The target is a PqqD family protein from Eubacteriales: MHMPNCFYIDGVKSLIFRQEENCYITFDPINLEFIRLNYIGAEILYCISLNMSYDKMVDYFIEKYCIESDIVKKDIIQFLDGYSCNVLIQEKLSELNFNTILGINI

The starting binder is a nanobody, numbered sequentially along its chain: EVQLVESGGGLVQAGGSLRLSCAASGSISRIIIMGWYRQAPGKQRVVVASIDSDGDTFYSNSVKGRFTISRDNAKNTVYLQMNSLKPEDTAVYYCWLRDEGGDKYWGQGTQVTVSS

Modelled complex:
């Protein structure tokens, strides 16, 4: 989908994502460093910023990239599991039905 | 309320062409992706083609090189140009779109029948 130059997710803190060239950059307030996100990782987080539920996000990625729902689910889980700031948006992720994914990250 | 109106279906001989159109109307949030599914008799509904808001396109392997999806953002309309039609392309073709909240809307379907 068309992604804005800047978007944010409200959580424990507002996480801000800014486009630079072919990636997005965000500040990690836990580790005090900048994170570079590829397009797919940024697209997952942008879907979250739009309040897209887990099931709707899976269907969107199947529809756009075709096709294996199990692959899409694994890729979303792997990205969110590896995203160090997911703990700052856990309430938002719970509201969007990502609950089972984040249980593995503890 | 969002309504999708499909047109362009019908009967065509093998090797022929059809162009499907789907116009979206009503109170539409920003559309992030549009596309076509088809359902052949006795089979599950499958993705045919999709086009996102950046104009990126996807095609199922069975239609690559024969079908072209396009959109007119000013009219909220998606098109499917179907060339080199085969009897196996016979199906009900459904237009769909997804808005920025992830909500999906469907058309009523249009029958495409390809005779040998």
């Amino acid at each position: 989908m068309h992604m804005p130059n800047c978007f944010y997710i409200d959580g424990v803190k507002s996480l801000i994502f800014r486009q630079e060239e072919n990636c997005y950059i965000t500040f990690d307030p836990i580790n005090l460093e900048f994170i570079r996100l590829n397009y797919i990782g940024a697209e997952i987080l942008y879907c979250i910023s739009l309040n897209m539920s887990y099931d709707k996000m899976v269907d969107y990625f199947i529809e756009k990239y075709c096709i294996e729902s199990d692959i899409v689910k694994k890729d979303i889980i792997q990205f969110l599991d590896g995203y160090s700031c997911n703990v700052l948006i856990q309430e938002k992720l719970s509201e969007l039905n990502f609950n089972t994914i984040l249980g593995i990250n503890i | 309320e969002v309504q999708l109106v499909e047109s362009g279906g019908g009967l065509v001989q093998a090797g022929g062409s059809l162009r499907l159109s789907c116009a979206a109307s009503g109170s539409i949030s920003r559309i992030i992706i549009m596309g076509w599914y088809r359902q052949a008799p006795g089979k599950q509904r499958v993705v045919v083609a999709s086009i996102d808001s950046d104009g990126d396109t996807f095609y199922s392997n069975s239609v690559k090189g024969r079908f072209t999806i396009s959109r007119d953002n000013a009219k909220n309309t998606v098109y499917l140009q179907m060339n080199s039609l085969k009897p196996e392309d016979t199906a009900v073709y459904y237009c769909w779109l997804r808005d920025e909240g992830g909500d999906k809307y469907w058309g009523q379907g249009t029958q495409v029948t390809v005779s040998s």

All structures and outcomes here are computed predictions, not experimental measurements.

The binder's I32, in CDR1, rests against the target's M1 and Y60. Is a colleague right to expect weaker binding from I32->L? Yes, predicted binding is far weaker, and no reliable pose emerges. Isoleucine branches closer to the backbone than leucine, so shape may matter here.

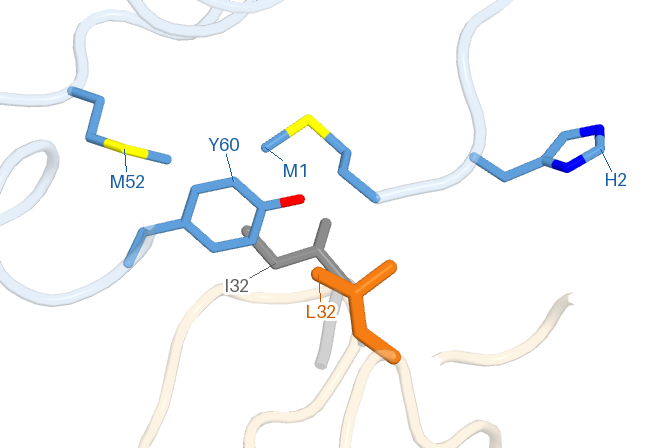
I32->L near target M1, H2 and Y60, with the old side chain gray, the new one orange and target residues blue. The close-ups each come from a single predicted structure, whose polar contacts are dashed; the description keeps to bonds found in a majority of the models.

What affinity change is expected from R30->M/D54->Y, when R30 (CDR1) hydrogen-bonds to the target's Y46 and D54 (CDR2) to its H2? A large decrease, with no dependable pose. Losing those polar contacts may contribute, but neither change can be blamed alone.

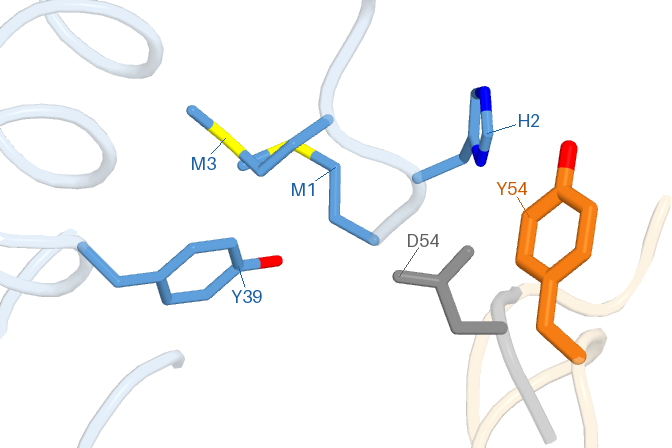
D54->Y near target M1, H2 and M3.

In CDR3, R98 lies against the target's Y60 and forms a salt bridge with its E63, while G102 grazes its M52 and K56. Does R98->W/G102->I improve recognition? Yes, predicted recognition improves, and this becomes the incumbent. W98 packs against target K56, D59, Y60 and E63, hydrogen-bonding to the last. I102 meets target L50, M52 and K56, and its backbone bonds to K56. The added nonpolar contact probably outweighs the lost salt bridge.

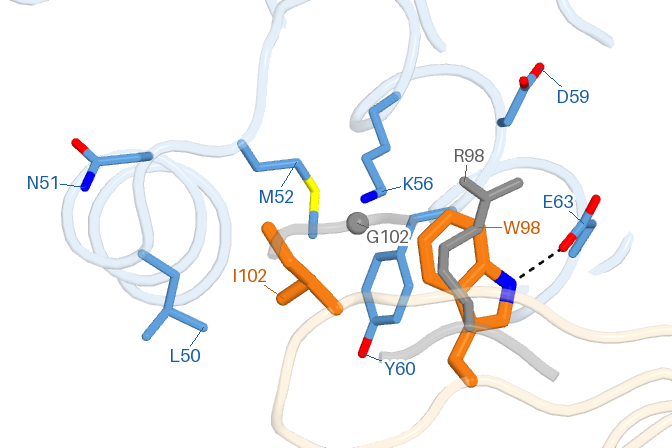
R98->W/G102->I among target L50, M52, K56, D59, Y60 and E63.

In CDR2, S50 now touches the target's K64 and hydrogen-bonds to its backbone, while F58 leans on its K64 and Y65. Is S50->I/F58->L neutral? No, it is predicted to be very detrimental, leaving no credible pose. A hydroxyl and an aromatic ring disappear together, and either could matter.

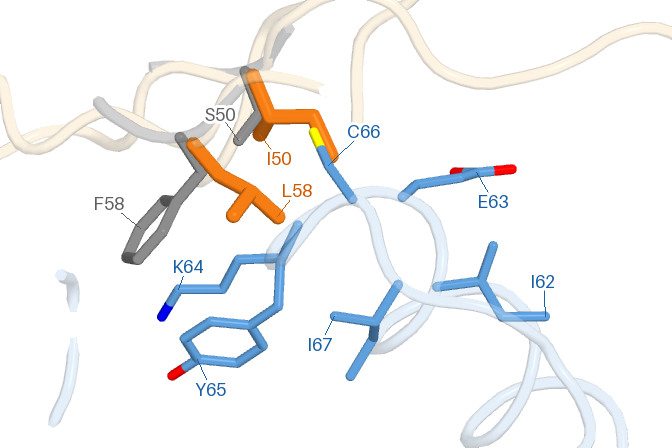
S50->I/F58->L, overlaid on the earlier pose, beside target E63, K64, Y65 and C66.

Is F58->Y/Y59->S an upgrade or a downgrade, given F58's contacts with target K64 and Y65 and neighboring Y59's faint one with target C66? Neither; it is a predicted sideways move, and the incumbent stays. Y58 keeps the ring contacts and S59 remains peripheral, which probably explains the tie.

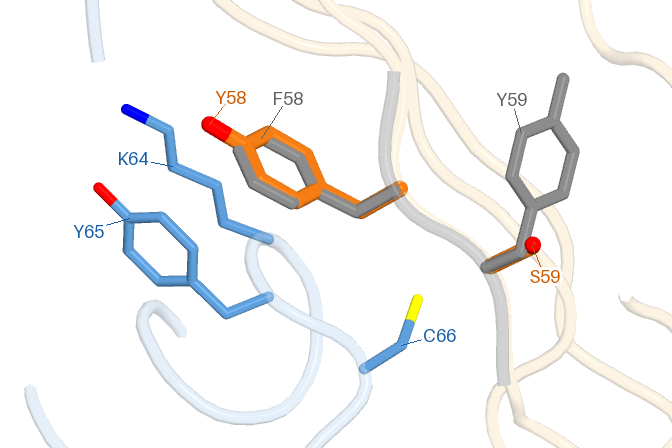
F58->Y/Y59->S beside target K64, Y65 and C66.

I32 now only brushes the target's H2 and Y60, while I102 sits against its L50, M52 and K56. Would I32->L/I102->N bind more poorly than the incumbent? Yes, according to the prediction. L32 skims only target H2, and N102 keeps the backbone bond but packs only on target M52. A polar amide probably suits this greasy patch less well, though leucine may share the blame.

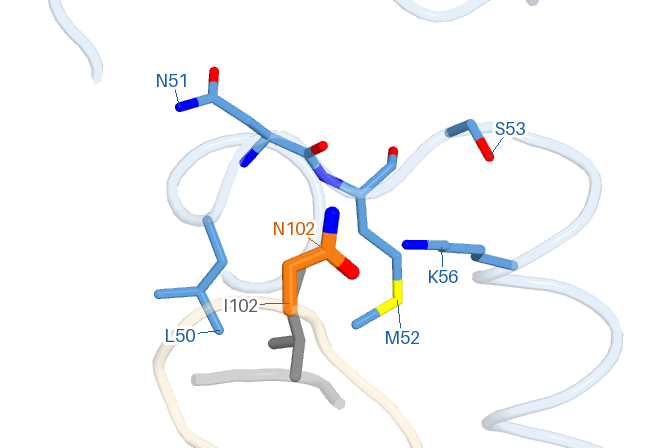
I102->N near target L50, M52 and K56.

I33, in CDR1, touches the target's K64. What should I33->L do to affinity? The prediction is an increase, making this the incumbent. L33 reaches target Y60 as well as K64, and the binder's D52 forms a salt bridge with K64. Leucine's more distant branch seems to span the two target side chains better.

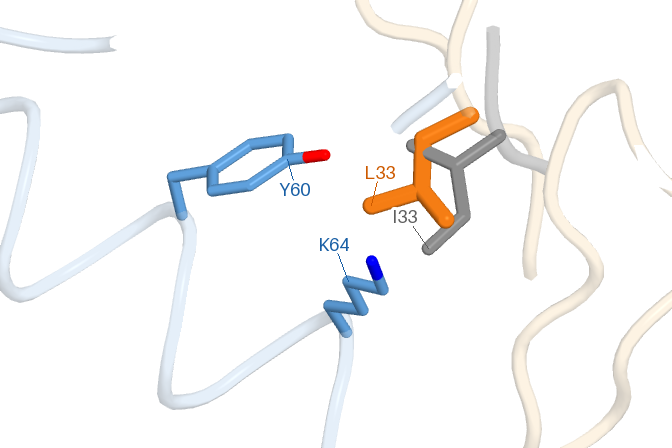
I33->L with target Y60 and K64.

D54 hydrogen-bonds to the target's H2, and I102 covers its L50, M52 and K56. Is the target better recognized with D54->Y/I102->Y? Yes, in the model, and both changes are carried forward. Y54 touches target M1 and bonds to its backbone. Y102 keeps the backbone bond to target K56, packs against Y46, C47, L50, M52 and Y60, and hydrogen-bonds to H2 and E43. A large ring with a polar tip appears well matched to this pocket, although the trial cannot divide the credit.

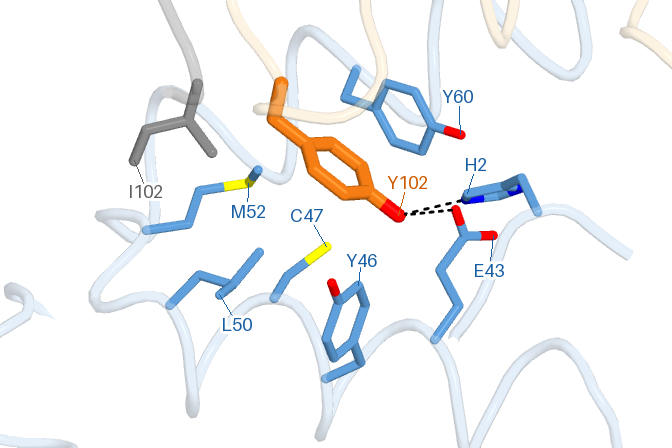
I102->Y among target H2, E43, Y46, C47, L50, M52 and Y60.

Is S50->D, replacing the serine that bonds to the target's K64 backbone, a neutral change? No, predicted binding suffers greatly, and no convincing pose remains. Aspartate normally cannot donate a hydrogen bond as serine can, and its charge may sit badly near the target's carbonyls and E63.

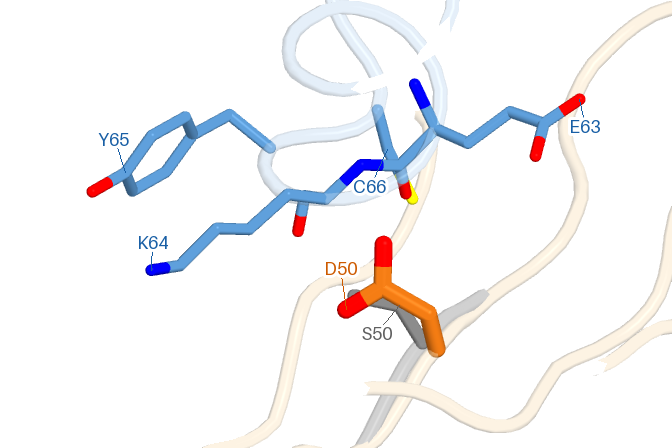
S50->D, overlaid on the earlier pose, near target E63, K64 and Y65.

Y54 contacts the target's M1, and F58 now rests only on its Y65. Is Y54->D/F58->Y a step up or down? A predicted step up, giving a new incumbent. D54 keeps the bond to the target's M1 backbone, and Y58 extends to its C66. That reach may help, although Y58 was part of an earlier tie. The ring at 54 looks dispensable, pointing to Y102 as the source of the previous gain.

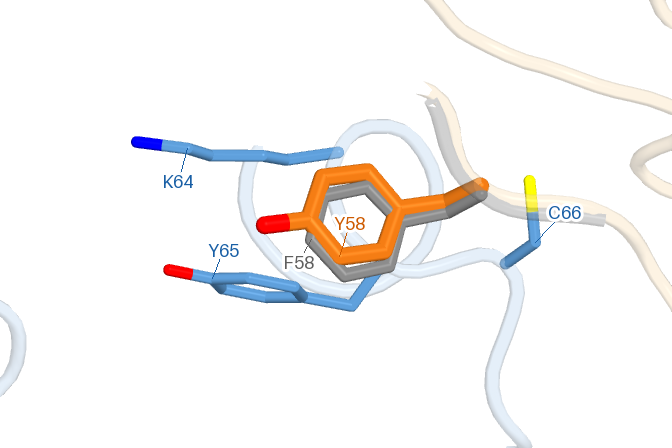
F58->Y beside target K64, Y65 and C66.

Y58 lies on the target's Y65 and C66, and Y102 fills the pocket around its L50. A colleague expects Y58->F/Y102->N to weaken binding; does the model agree? Yes, and by a wide margin. F58 trades target C66 for K64. N102 bonds to target K56 and the L50 backbone but loses the ring's packing, so the emptied pocket is the likelier cause.

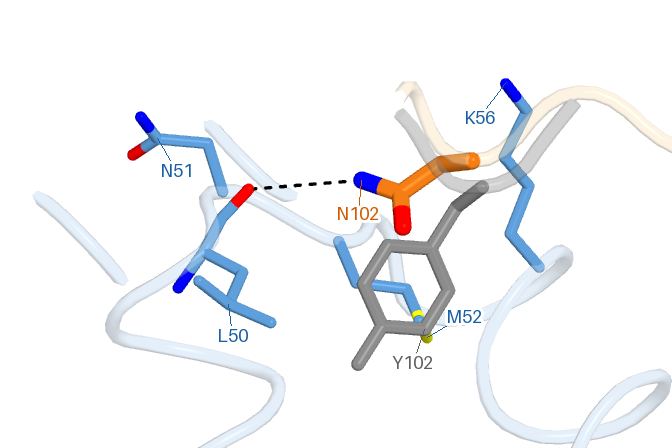
Y102->N, with the old binder overlaid on the new pose, near target L50, M52 and K56.

What happens to expected affinity with D54->E/K104->L, where D54 bonds to the target's M1 backbone and K104 (CDR3) forms a salt bridge with its E63? It falls sharply. The binder adopts a different pose, with L104 on target F34 and E54 grazing target K13. The salt bridge may help hold the original orientation, though its loss is not tested alone.

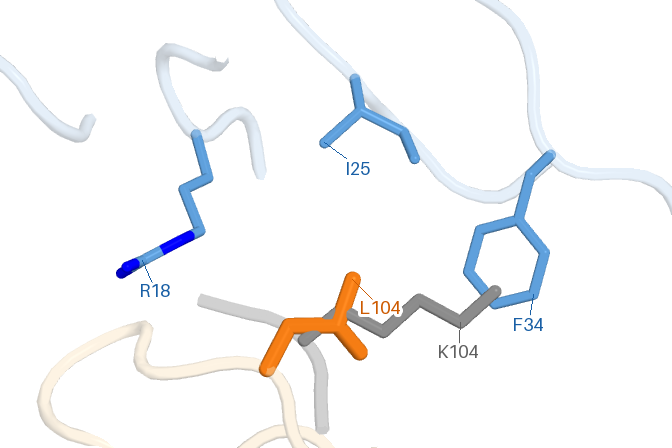
K104->L, with the old binder overlaid on the new pose, near target R18, I25 and F34.

S50 still sits against the target's K64, bonded to its backbone. Does S50->R sharpen recognition? No, predicted recognition worsens. R50 keeps that bond and reaches target C66, but the binder's framework residue V47 loses its contacts with target I62, E63 and C66. A long side chain seems to disturb the neighboring fit even when the hydrogen bond survives.

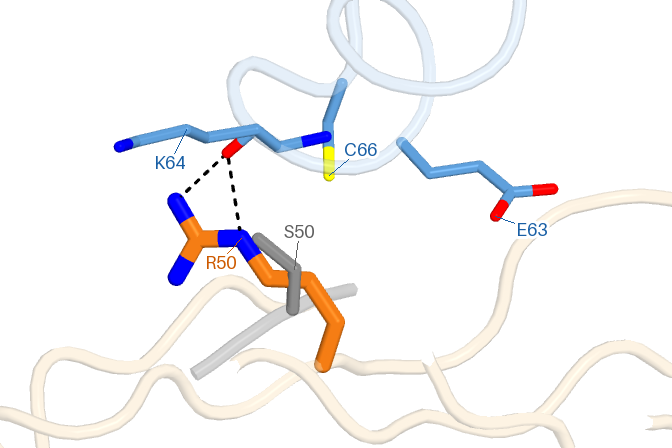
S50->R near target E63, K64 and C66.

R30 now touches the target's H2, to which Y102 also hydrogen-bonds from its pocket. Does R30->L/Y102->L leave binding as it is? No, it is predicted to be detrimental. L30 makes no lasting contact, while L102 retains only target M52 and the backbone bond to K56. Hydrophobicity alone probably cannot replace tyrosine's reach and hydroxyl, though losing R30 may also count.

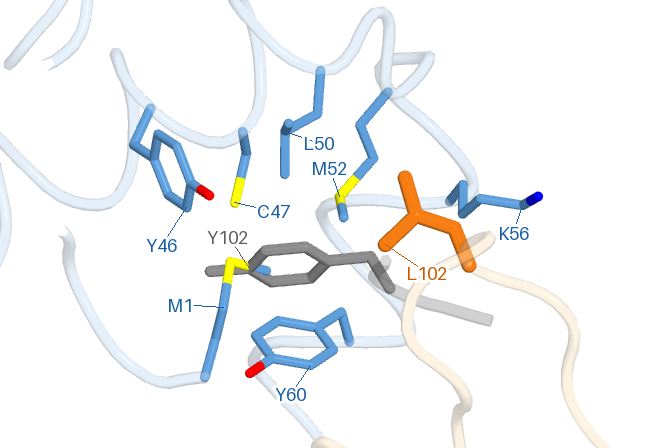
Y102->L among target Y46, C47, L50, M52 and Y60.

Is S50->D/Y102->I, which alters both the contact with target K64 and the ring beside target L50, an upgrade or a downgrade? A steep predicted downgrade, without a trustworthy pose. S50->D already had this effect alone, so the trial says little about isoleucine at 102.

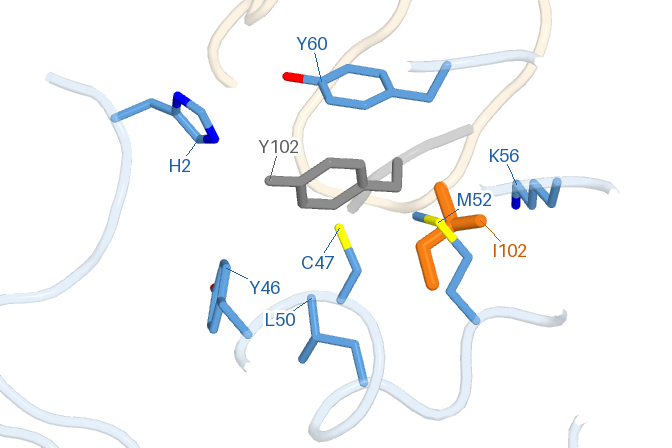
Y102->I, overlaid on the earlier pose, near target Y46, L50, M52 and Y60.

In the incumbent, I32 packs against the target's H2 and Y60. Would a colleague be right that I32->L binds more poorly in this setting? Yes, predicted binding is weaker. L32 keeps both partners, but the binder's R30 loses target H2 and its Y102 loses target Y46. Isoleucine may be helping to position its neighbors.

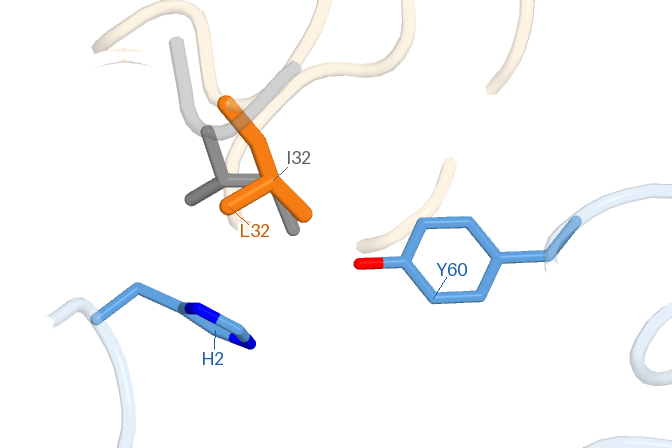
I32->L with target H2 and Y60.

S53 (CDR2) brushes the target's H2, and D103 (CDR3) forms a salt bridge with its K56. What affinity change is expected from S53->N/D103->S? None to speak of, so the incumbent stands. N53 skims target M1 and H2, and S103 hardly reaches K56. The lost salt bridge apparently contributes little, perhaps because water competes for it.

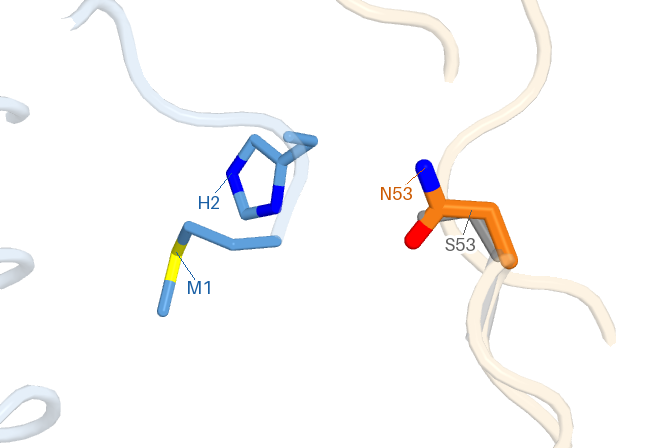
S53->N near target M1 and H2.

Y58 contacts the target's Y65 and C66, while W98 packs on its K56 and Y60 and bonds to its E63. Does Y58->F/W98->R improve recognition? No, predicted recognition is far worse. F58 again swaps target C66 for K64, and R98 offers only a salt bridge to target E63. Charge pairing seems a poor substitute for tryptophan's broad face, although the change at 58 may add to the loss.

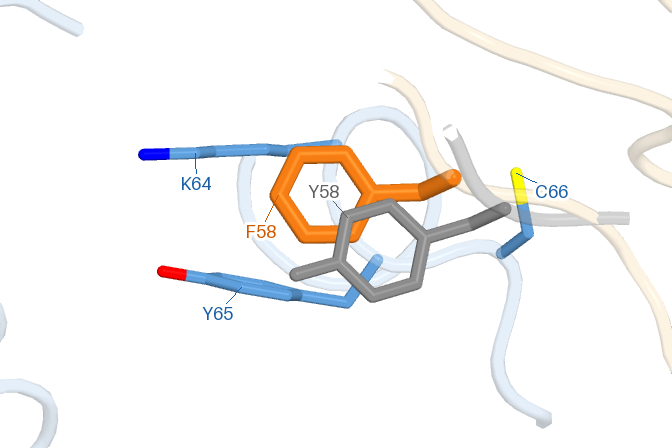
Y58->F beside target K64, Y65 and C66.

Is R30->H/W98->F neutral, given R30's contact with target H2 and W98's with target K56, Y60 and E63? No, it is predicted to be highly detrimental, and no reliable pose is found. Phenylalanine is smaller than tryptophan and lacks its hydrogen-bond donor, which could matter, but the role of H30 cannot be separated out.

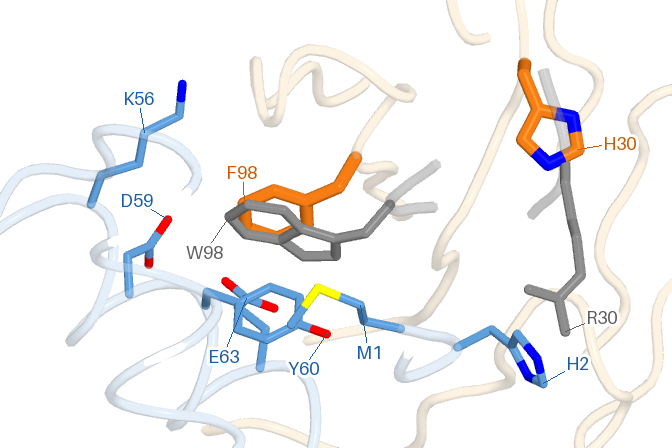
R30->H/W98->F near target H2, K56, Y60 and E63.

The best design is therefore the incumbent established by Y54->D/F58->Y. It differs from the start by I33->L/F58->Y/R98->W/G102->Y, has a confidently modelled interface and is predicted to bind far better.

Its sequence is: EVQLVESGGGLVQAGGSLRLSCAASGSISRIILMGWYRQAPGKQRVVVASIDSDGDTYYSNSVKGRFTISRDNAKNTVYLQMNSLKPEDTAVYYCWLWDEGYDKYWGQGTQVTVSS

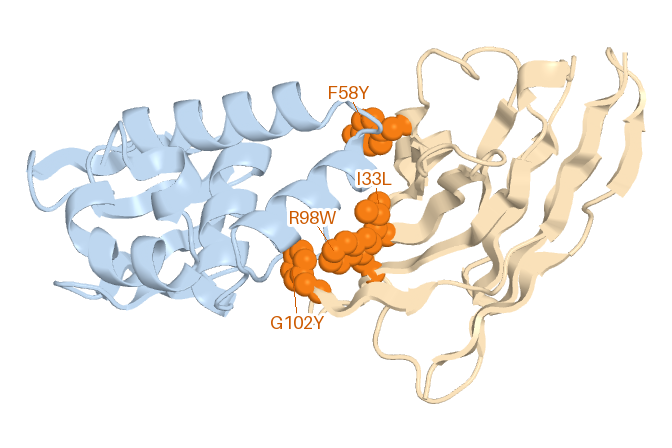
The final complex, with the target pale blue, the binder pale orange and side chains that differ from the start as orange spheres.

The predictions favor two large CDR3 aromatics that combine packing with hydrogen bonding. Tyrosine at 102 fills the pocket of target Y46, C47, L50, M52 and Y60 while reaching H2 and E43. Tryptophan at 98 covers target K56 and Y60 and bonds to E63.

Around them, the predictions favor isoleucine at 32 and leucine at 33 against target Y60, a small serine at 50 beside the target's K64 backbone, and an aromatic ring at 58, preferably tyrosine, over target Y65 and C66. Binder R30, D54 and K104 seem worth keeping, though they were replaced only alongside other changes, while positions 53, 59 and 103 look tolerant. The things to avoid are leucine at 32, charged or bulky residues at 50, and giving up either CDR3 ring.